Substitutions in a nanobody against a DUF5753 domain-containing protein

Target, a DUF5753 domain-containing protein from Streptomycetaceae: MDRGRSLEELERDRWQAPLPDATYLIATAHALRSRPVGSLTVENLRLLIGQDIGLPVLLPLAVEVLRDNPLAEGDMYEGDLLRVVLTRNPAVWSTCPELARQLTFIVGGLSGLSSDLRSTVERFVGAVQNS

Starting nanobody, numbered sequentially along the chain, as is the target: QVKLEESGGGLVQAGGSLRLSCAASERIPDHYLMAWFRQAPGAEREFVAVIGLKKDKTYYADSVKGRFTISRDNAKVTVYLQMNNLKREDTAVYFCAVKTGDIYDYGEDDAGYWGQGTQVTVSS

Computed backbone of the complex, before any changes:
Amino acid sequence: MDRGRSLEELERDRWQAPLPDATYLIATAHALRSRPVGSLTVENLRLLIGQDIGLPVLLPLAVEVLRDNPLAEGDMYEGDLLRVVLTRNPAVWSTCPELARQLTFIVGGLSGLSSDLRSTVERFVGAVQNS
Amino acid sequence: QVKLEESGGGLVQAGGSLRLSCAASERIPDHYLMAWFRQAPGAEREFVAVIGLKKDKTYYADSVKGRFTISRDNAKVTVYLQMNNLKREDTAVYFCAVKTGDIYDYGEDDAGYWGQGTQVTVSS
Repeated sequence: MDRGRSLEELERDRWQAPLPDATYLIATAHALRSRPVGSLTVENLRLLIGQDIGLPVLLPLAVEVLRDNPLAEGDMYEGDLLRVVLTRNPAVWSTCPELARQLTFIVGGLSGLSSDLRSTVERFVGAVQNS
Repeated sequence: QVKLEESGGGLVQAGGSLRLSCAASERIPDHYLMAWFRQAPGAEREFVAVIGLKKDKTYYADSVKGRFTISRDNAKVTVYLQMNNLKREDTAVYFCAVKTGDIYDYGEDDAGYWGQGTQVTVSS
């Protein structure tokens, strides 16, 4: 994919401008959709993916980040990108089974996770295996 | 089940200060958020401030930025709201909540636990 292009361009979908009193979350999501996808930070990916925005484009990019650093940290905590990726609706993974395999491999190599993140990983692996 | 207990409300003159506390009955997992909301008479409940439980990342409603400070005692499961330069518009019942979701999402939709509230009244 062309990482110099925005989600707006790649999806061929131009959103209307947000309302003047839009929350920070909504205003930021709108602004990020017009940024080159190659320029999106860990926090940008965490925010957009958590809102189910641009998943076909952004999940491959997030998996690249997580392959390099599985505990990559946005604005919230260590591993917040991983958590938001692993908690997508399981139906998402049936449309991109290669990404689900890569994520399973990535999380299979992890140790020392907090109990909450470990539980999230276990639920993800179980959901992917039962499909 | 988590129980939340707010304290520190009361009557204060405009320009004055109050400090609210919220004590949780048990440890809250660190991917959750703790937030303050408030409800004035006849109004909808509105977001005031939020703090992340791992990094103490904070976020504020525009109406309170620069005047209110949310903080947490790392030795205790207690969240505070320091309210300075209080205005008559700040008169409300203040609620503590545990919520999930994005720290930048002001909604109360993903708040799972609420305190009973503490009254703050600002007089002229």

All structures and binding outcomes here are computed predictions, and none has been checked by experiment.

1. The candidate carrying I103L in CDR3 is classified as affinity-reducing in the prediction, relative to the starting nanobody, which serves as the reference. The original I103 only grazes target M76. Leucine has the same size and hydrophobicity but branches one carbon farther from the backbone, and with it the complex cannot be modelled reliably. So light an original contact does not explain the loss, although the shape of isoleucine may help to support the loop. The reference is unchanged.

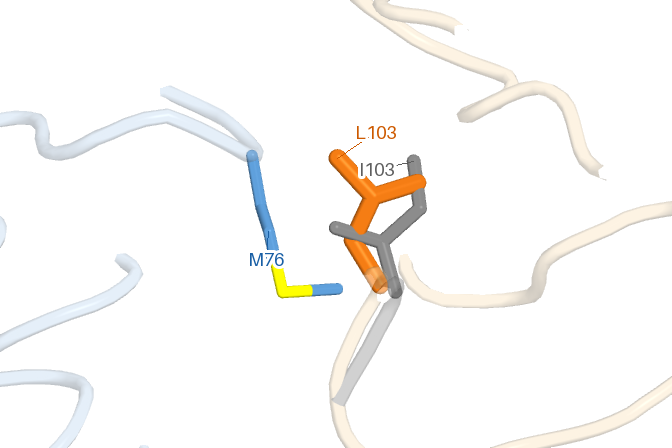
Close-up of I103L beside target M76, with the old side chain in gray, the new one in orange and target residues in blue. Dashes in these pictures mark polar contacts in a single prediction; a bond that most other predictions lack is treated as absent in the text.

2. H31W in CDR1, together with G101I in CDR3, is flagged as probably binding far more loosely than the reference. Binder H31 rests against target Y77, R83 and D116 and forms a hydrogen bond with R83, while binder G101 lies at the edge of target M76. The candidate has no dependable binding geometry. Tryptophan is larger than histidine and lacks its acceptor nitrogen, and isoleucine adds bulk where there was no side chain. Either change could disturb the fit, and neither is kept.

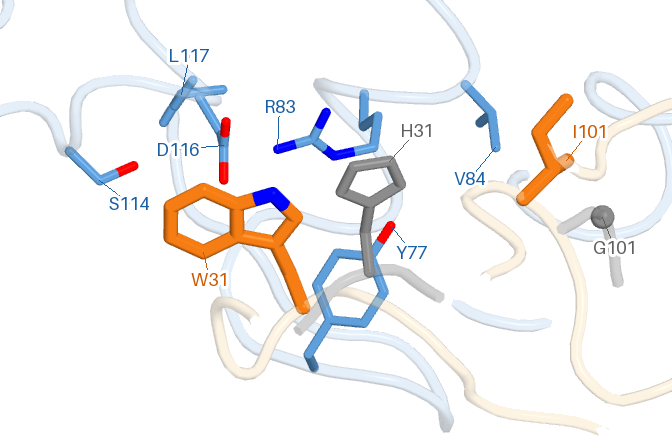
H31W and G101I, shown with target Y77, R83, V84, S114, D116 and L117.

3. The sequence containing Y59Q in CDR2 and G101F in CDR3 is predicted to bind more loosely than the reference. Binder Y59 normally lies against Y24, an aromatic residue in a target helix, and glutamine offers no ring for that pairing. Phenylalanine, meanwhile, introduces a large ring at a position that only brushes target M76. The model cannot place this candidate with confidence, and the loss cannot be divided between the substitutions. The reference stands.

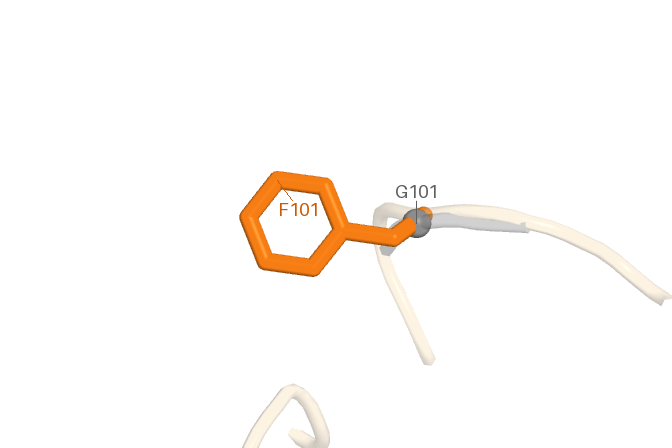
G101F, with no target residue near enough to be drawn.

4. With D105S and Y106F present in CDR3, the nanobody's hold on the target is expected to loosen. In the reference, D105 contacts target L25, and Y106 lies against target T23 and forms a hydrogen bond with the backbone of target Y24. Serine shortens the first side chain and removes its negative charge, while phenylalanine keeps the ring of the second but drops its hydroxyl. No reliable complex emerges to show which change matters, and both are discarded.

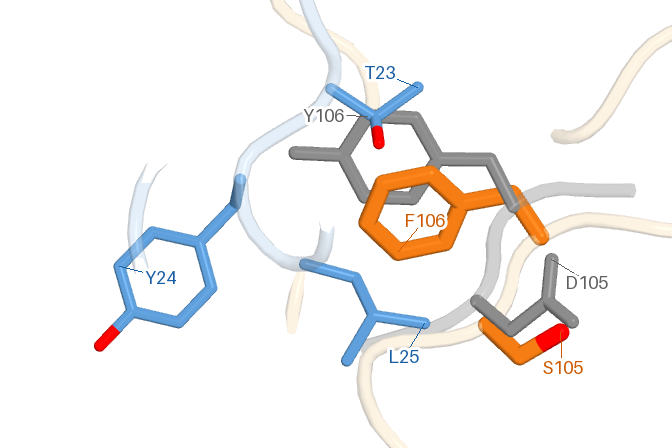
D105S and Y106F beside target T23, Y24 and L25.

5. For D102M, I103L and Y104R, all in CDR3, the predicted classification is strongly affinity-reducing. Binder D102 forms a salt bridge with target R46, and I103 grazes target M76. Binder Y104 sits against target Y24 and L25 and is hydrogen-bonded to target D75. The candidate's binding geometry is unresolved. Methionine cannot form the salt bridge, and arginine replaces an aromatic ring with a positive charge in the neighborhood of target R46. Both are plausible costs, but I103L is already unfavorable by itself, so no single cause can be assigned. The reference is retained.

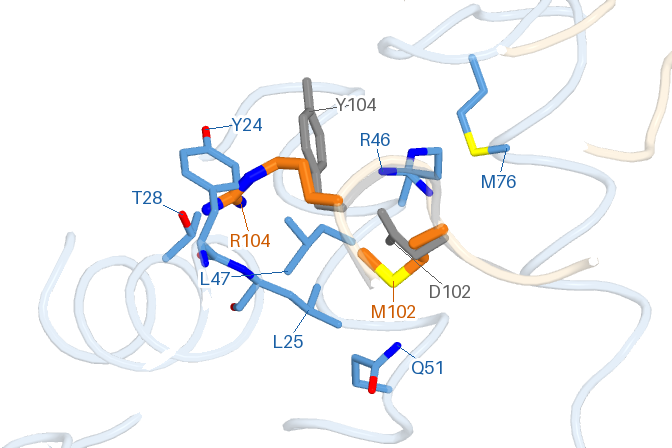
D102M and Y104R, laid onto the earlier design's pose, with target Y24, L25, T28, R46, L47, Q51 and M76.

6. The CDR1 pair I28L and L33F is flagged as probably tighter-binding than the reference. Binder position 28 makes no consistent contact with the target as either residue. At position 33, leucine scarcely reaches target M76, whereas phenylalanine packs against it, and an aromatic face is generally a good partner for methionine. In CDR2, binder K55 also gains a hydrogen bond to the backbone of target G74, and binder K57 gains a salt bridge with target D75. Closer packing on M76 may settle the nanobody against this target loop, although L33F is not tested apart from I28L. This candidate becomes the reference.

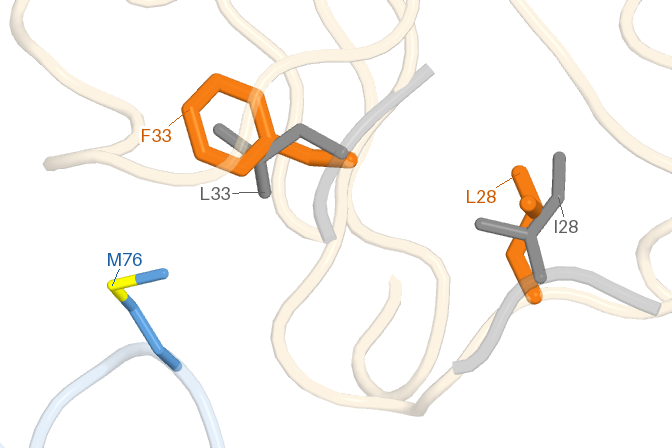
I28L and L33F, shown with target M76.

7. The sequence containing Y106E in CDR3 is predicted to bind far more tightly than the reference. Glutamate lies against target T23 just as tyrosine does, so this contact does not require a ring. Elsewhere, binder K54 loses its packing against target Y77, and binder K55 loses its packing against target E73 and M76. These contacts do not account for so large a gain. A flexible, charged side chain may simply be better suited beside the small, polar T23. The substitution is carried forward in the new reference.

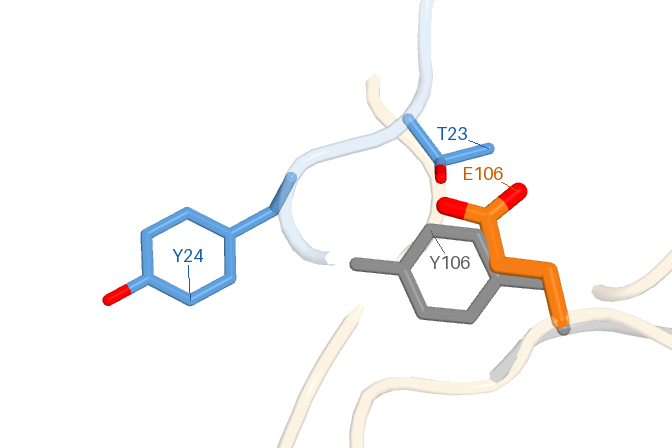
Y106E beside target T23 and Y24.

8. Provided Y59R is present in CDR2, the modelled hold on the target loosens sharply. Tyrosine packs against target Y24, but arginine makes only glancing contact with it. Binder E106 also loses its contact with the adjacent target T23. Arginine can stack on aromatic rings, yet here it appears unable to reproduce the fit of tyrosine, and the disturbance seems to spread along this stretch of the target. Y59 stays in the reference.

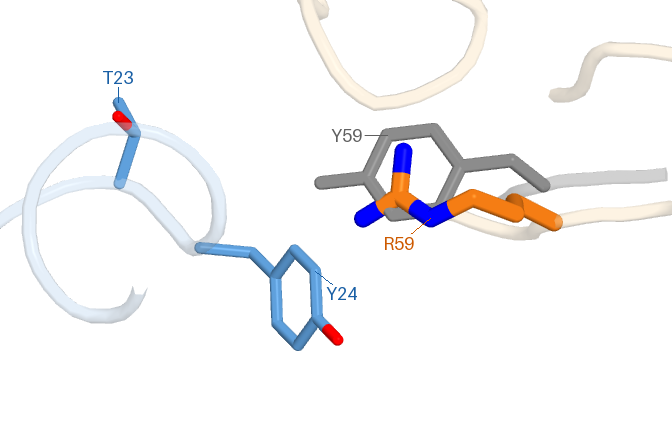
Y59R beside target T23 and Y24.

9. The combination of K55W and Y59I in CDR2 with D105I in CDR3 is classified as strongly affinity-reducing in the prediction. In the reference, K55 forms a salt bridge with target E73, Y59 packs against target Y24, and D105 contacts target L25. The substitutions remove a positive charge, a tyrosine ring and a negative charge, leaving hydrophobic side chains at each site. The resulting complex is too uncertain to yield contacts. Added hydrophobicity apparently does not compensate for what is removed, though the individual effects are unknown. None of the changes is kept.

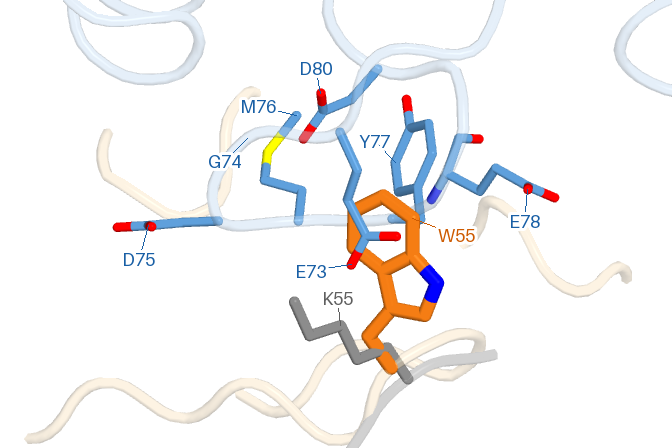
K55W, laid onto the earlier design's pose, with target E73, G74, D75, M76, Y77, E78 and D80.

10. D102E in CDR3 is flagged as probably indistinguishable from the reference in binding strength. Glutamate preserves the salt bridge with target R46, and its longer side chain also reaches target L25. In CDR2, binder K54 gains packing against target Y77, K55 gains packing against target M76, and K57 picks up a salt bridge with target D75. Binder Y104, however, loses both its hydrogen bond and its packing with D75. The gains and losses may offset each other, and the result suggests that either acidic residue can serve R46. The reference keeps D102.

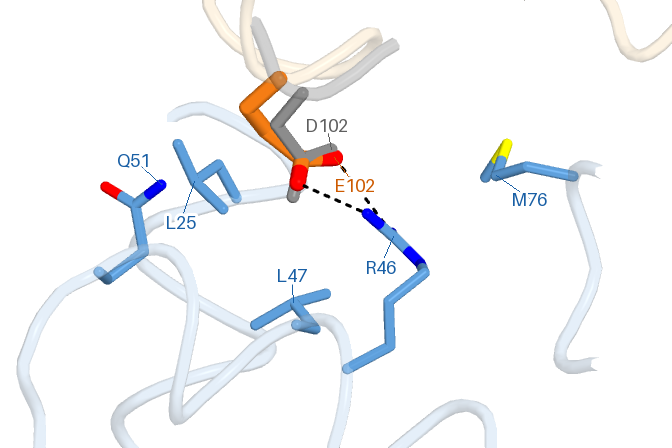
D102E among target L25, R46, L47, Q51 and M76.

11. The sequence containing G52A in CDR2, with T100E and G112D in CDR3, is predicted to bind more tightly than the reference. G52 has no stable target contact, and the added methyl group of A52 just reaches target M76. Binder positions 100 and 112 make no lasting contact before or after substitution. Elsewhere, binder P29 gains packing against target D116, and binder K55 gains packing against target E73 and D75. The benefit may therefore be indirect, since replacing glycines can restrict loop motion, but it cannot be credited to any one change. All three substitutions enter the new reference.

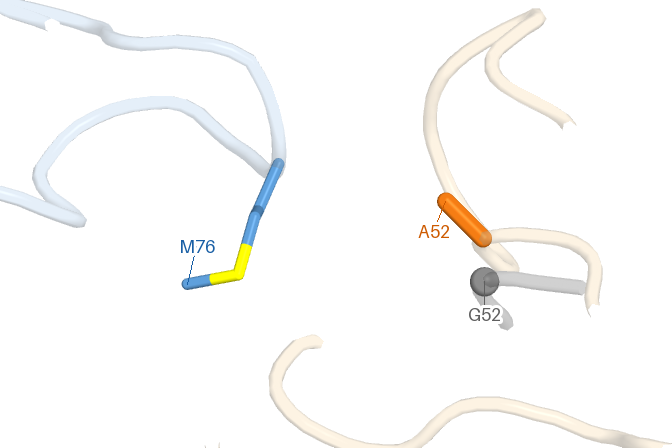
G52A beside target M76.

12. When K57Y and Y59W in CDR2 are combined with G101T in CDR3, the hold on the target is expected to loosen greatly. Binder K57 lies against target D75 and forms a salt bridge with it. Y57 instead forms a hydrogen bond with target E73 and packs against E73, D75 and M76, giving broader contact but no charge pairing. W59 still packs against target Y24, and T101, like glycine, only skims target M76. Binder K55 loses its hydrogen bond to the target G74 backbone and its packing against D75, and binder E106 loses contact with target T23. The larger rings may displace their neighbors, and the missing charge may add to the cost, but these effects are not separated. The reference is unchanged.

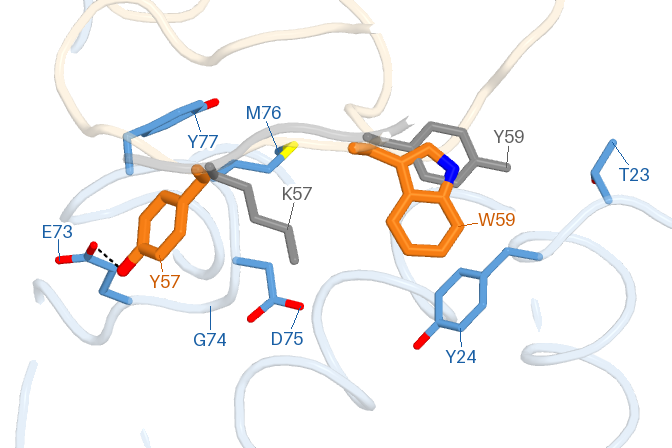
K57Y and Y59W, shown with target T23, Y24, E73, G74, D75, M76 and Y77.

13. K55N in CDR2 receives a predicted classification of strongly affinity-reducing. In the reference, K55 runs along target E73, D75 and M76, forming a salt bridge with E73 and a hydrogen bond with the backbone of target G74. With asparagine, the model finds no convincing placement for the nanobody. Asparagine can form hydrogen bonds but is short and neutral, which suggests that this acidic loop needs the reach of lysine, its charge, or both. K55 is retained.

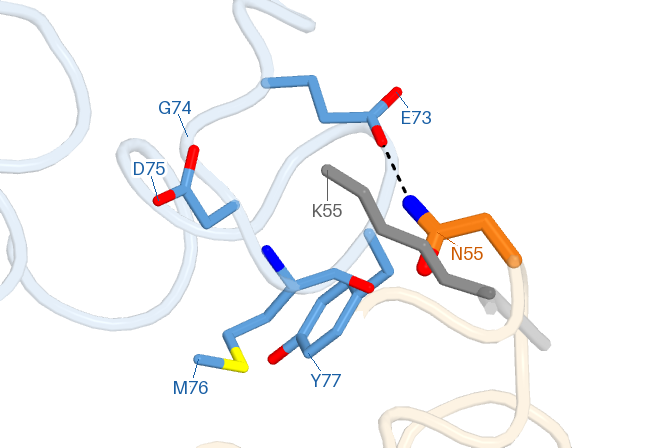
K55N beside target E73, G74, D75, M76 and Y77.

14. K55F, at the same CDR2 position, is flagged as probably binding far more loosely than the reference. Phenylalanine offers ample nonpolar surface, but its side chain can replace neither the salt bridge with target E73 nor the hydrogen bond with target G74. The predicted complex is again unreliable. Together with the asparagine result, and consistent with the candidate containing K55W, this suggests that neither polarity nor bulk alone can stand in for a long, positively charged side chain. The reference stands.

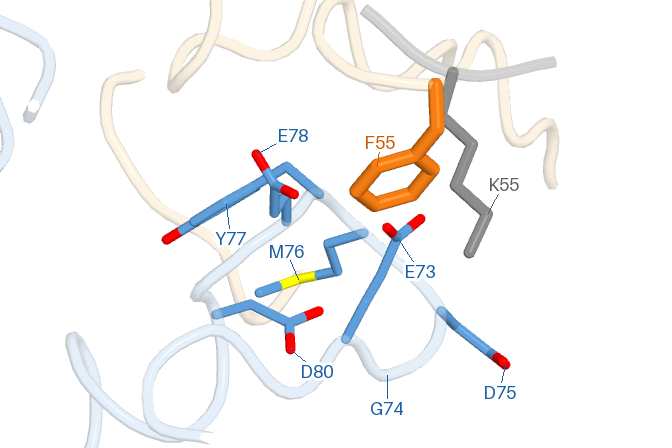
K55F, laid onto the earlier design's pose, with target E73, G74, D75, M76, Y77, E78 and D80.

15. The sequence containing Y59A in CDR2 is predicted to bind far more loosely than the reference. Alanine removes the ring that lies against target Y24 and makes no sustained target contact of its own. This substitution and Y59R, each tested alone, point to the tyrosine pairing as an important support of the interface. The candidates with glutamine, isoleucine or tryptophan here agree, although they carry other changes too. Y59 is retained.

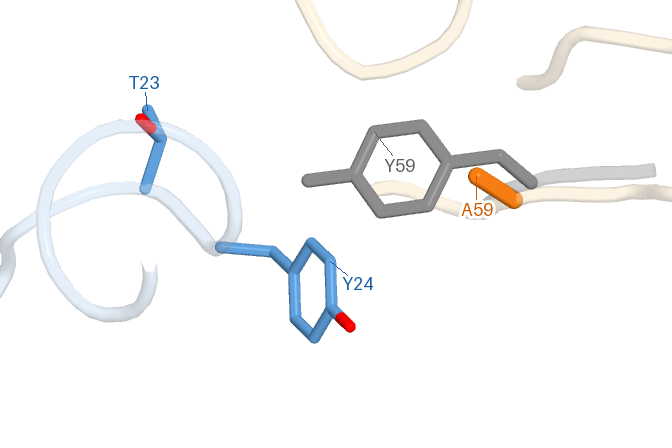
Y59A beside target T23 and Y24.

The best design overall is candidate 11, which carries I28L, L33F, G52A, T100E, Y106E and G112D. Its interface is modelled with confidence, and it is predicted to bind far more tightly than the starting nanobody.

Final sequence: QVKLEESGGGLVQAGGSLRLSCAASERLPDHYFMAWFRQAPGAEREFVAVIALKKDKTYYADSVKGRFTISRDNAKVTVYLQMNNLKREDTAVYFCAVKEGDIYDEGEDDADYWGQGTQVTVSS

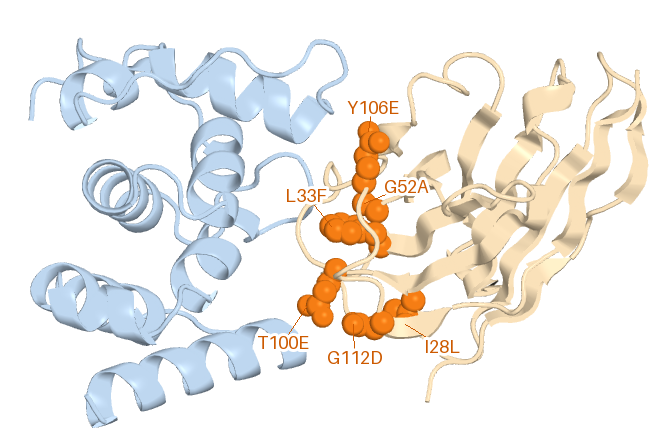
The whole final complex, with the target in pale blue, the nanobody in pale orange and the side chains that differ from the start as orange spheres.

Against this target, the predictions favor positive charge along the acidic loop from E73 to Y77, with binder K55 paired to target E73 and the G74 backbone, and binder K57 paired to target D75. Target M76 in the same loop takes hydrophobic packing from binder F33 and I103. Around target T23 to L25, the favored arrangement has tyrosine at binder position 59 against Y24, and glutamate rather than tyrosine at 106 against T23. Binder Y104 spans target Y24, L25 and D75, binder D105 contacts L25, and either acidic residue at binder position 102 meets target R46. In CDR1, binder H31 lies against target Y77 and forms hydrogen bonds with R83 and D116, with binder P29 also resting on D116.

The predictions argue most clearly against neutral replacements for binder K55, against alanine or arginine in place of Y59, and against leucine at 103. They also disfavor enlarging G101 or replacing H31, K57, Y104 or D105, although those changes are tested only in combinations. Overall, they favor keeping the charge pairs and the tyrosine packing intact over trading them for more hydrophobic bulk.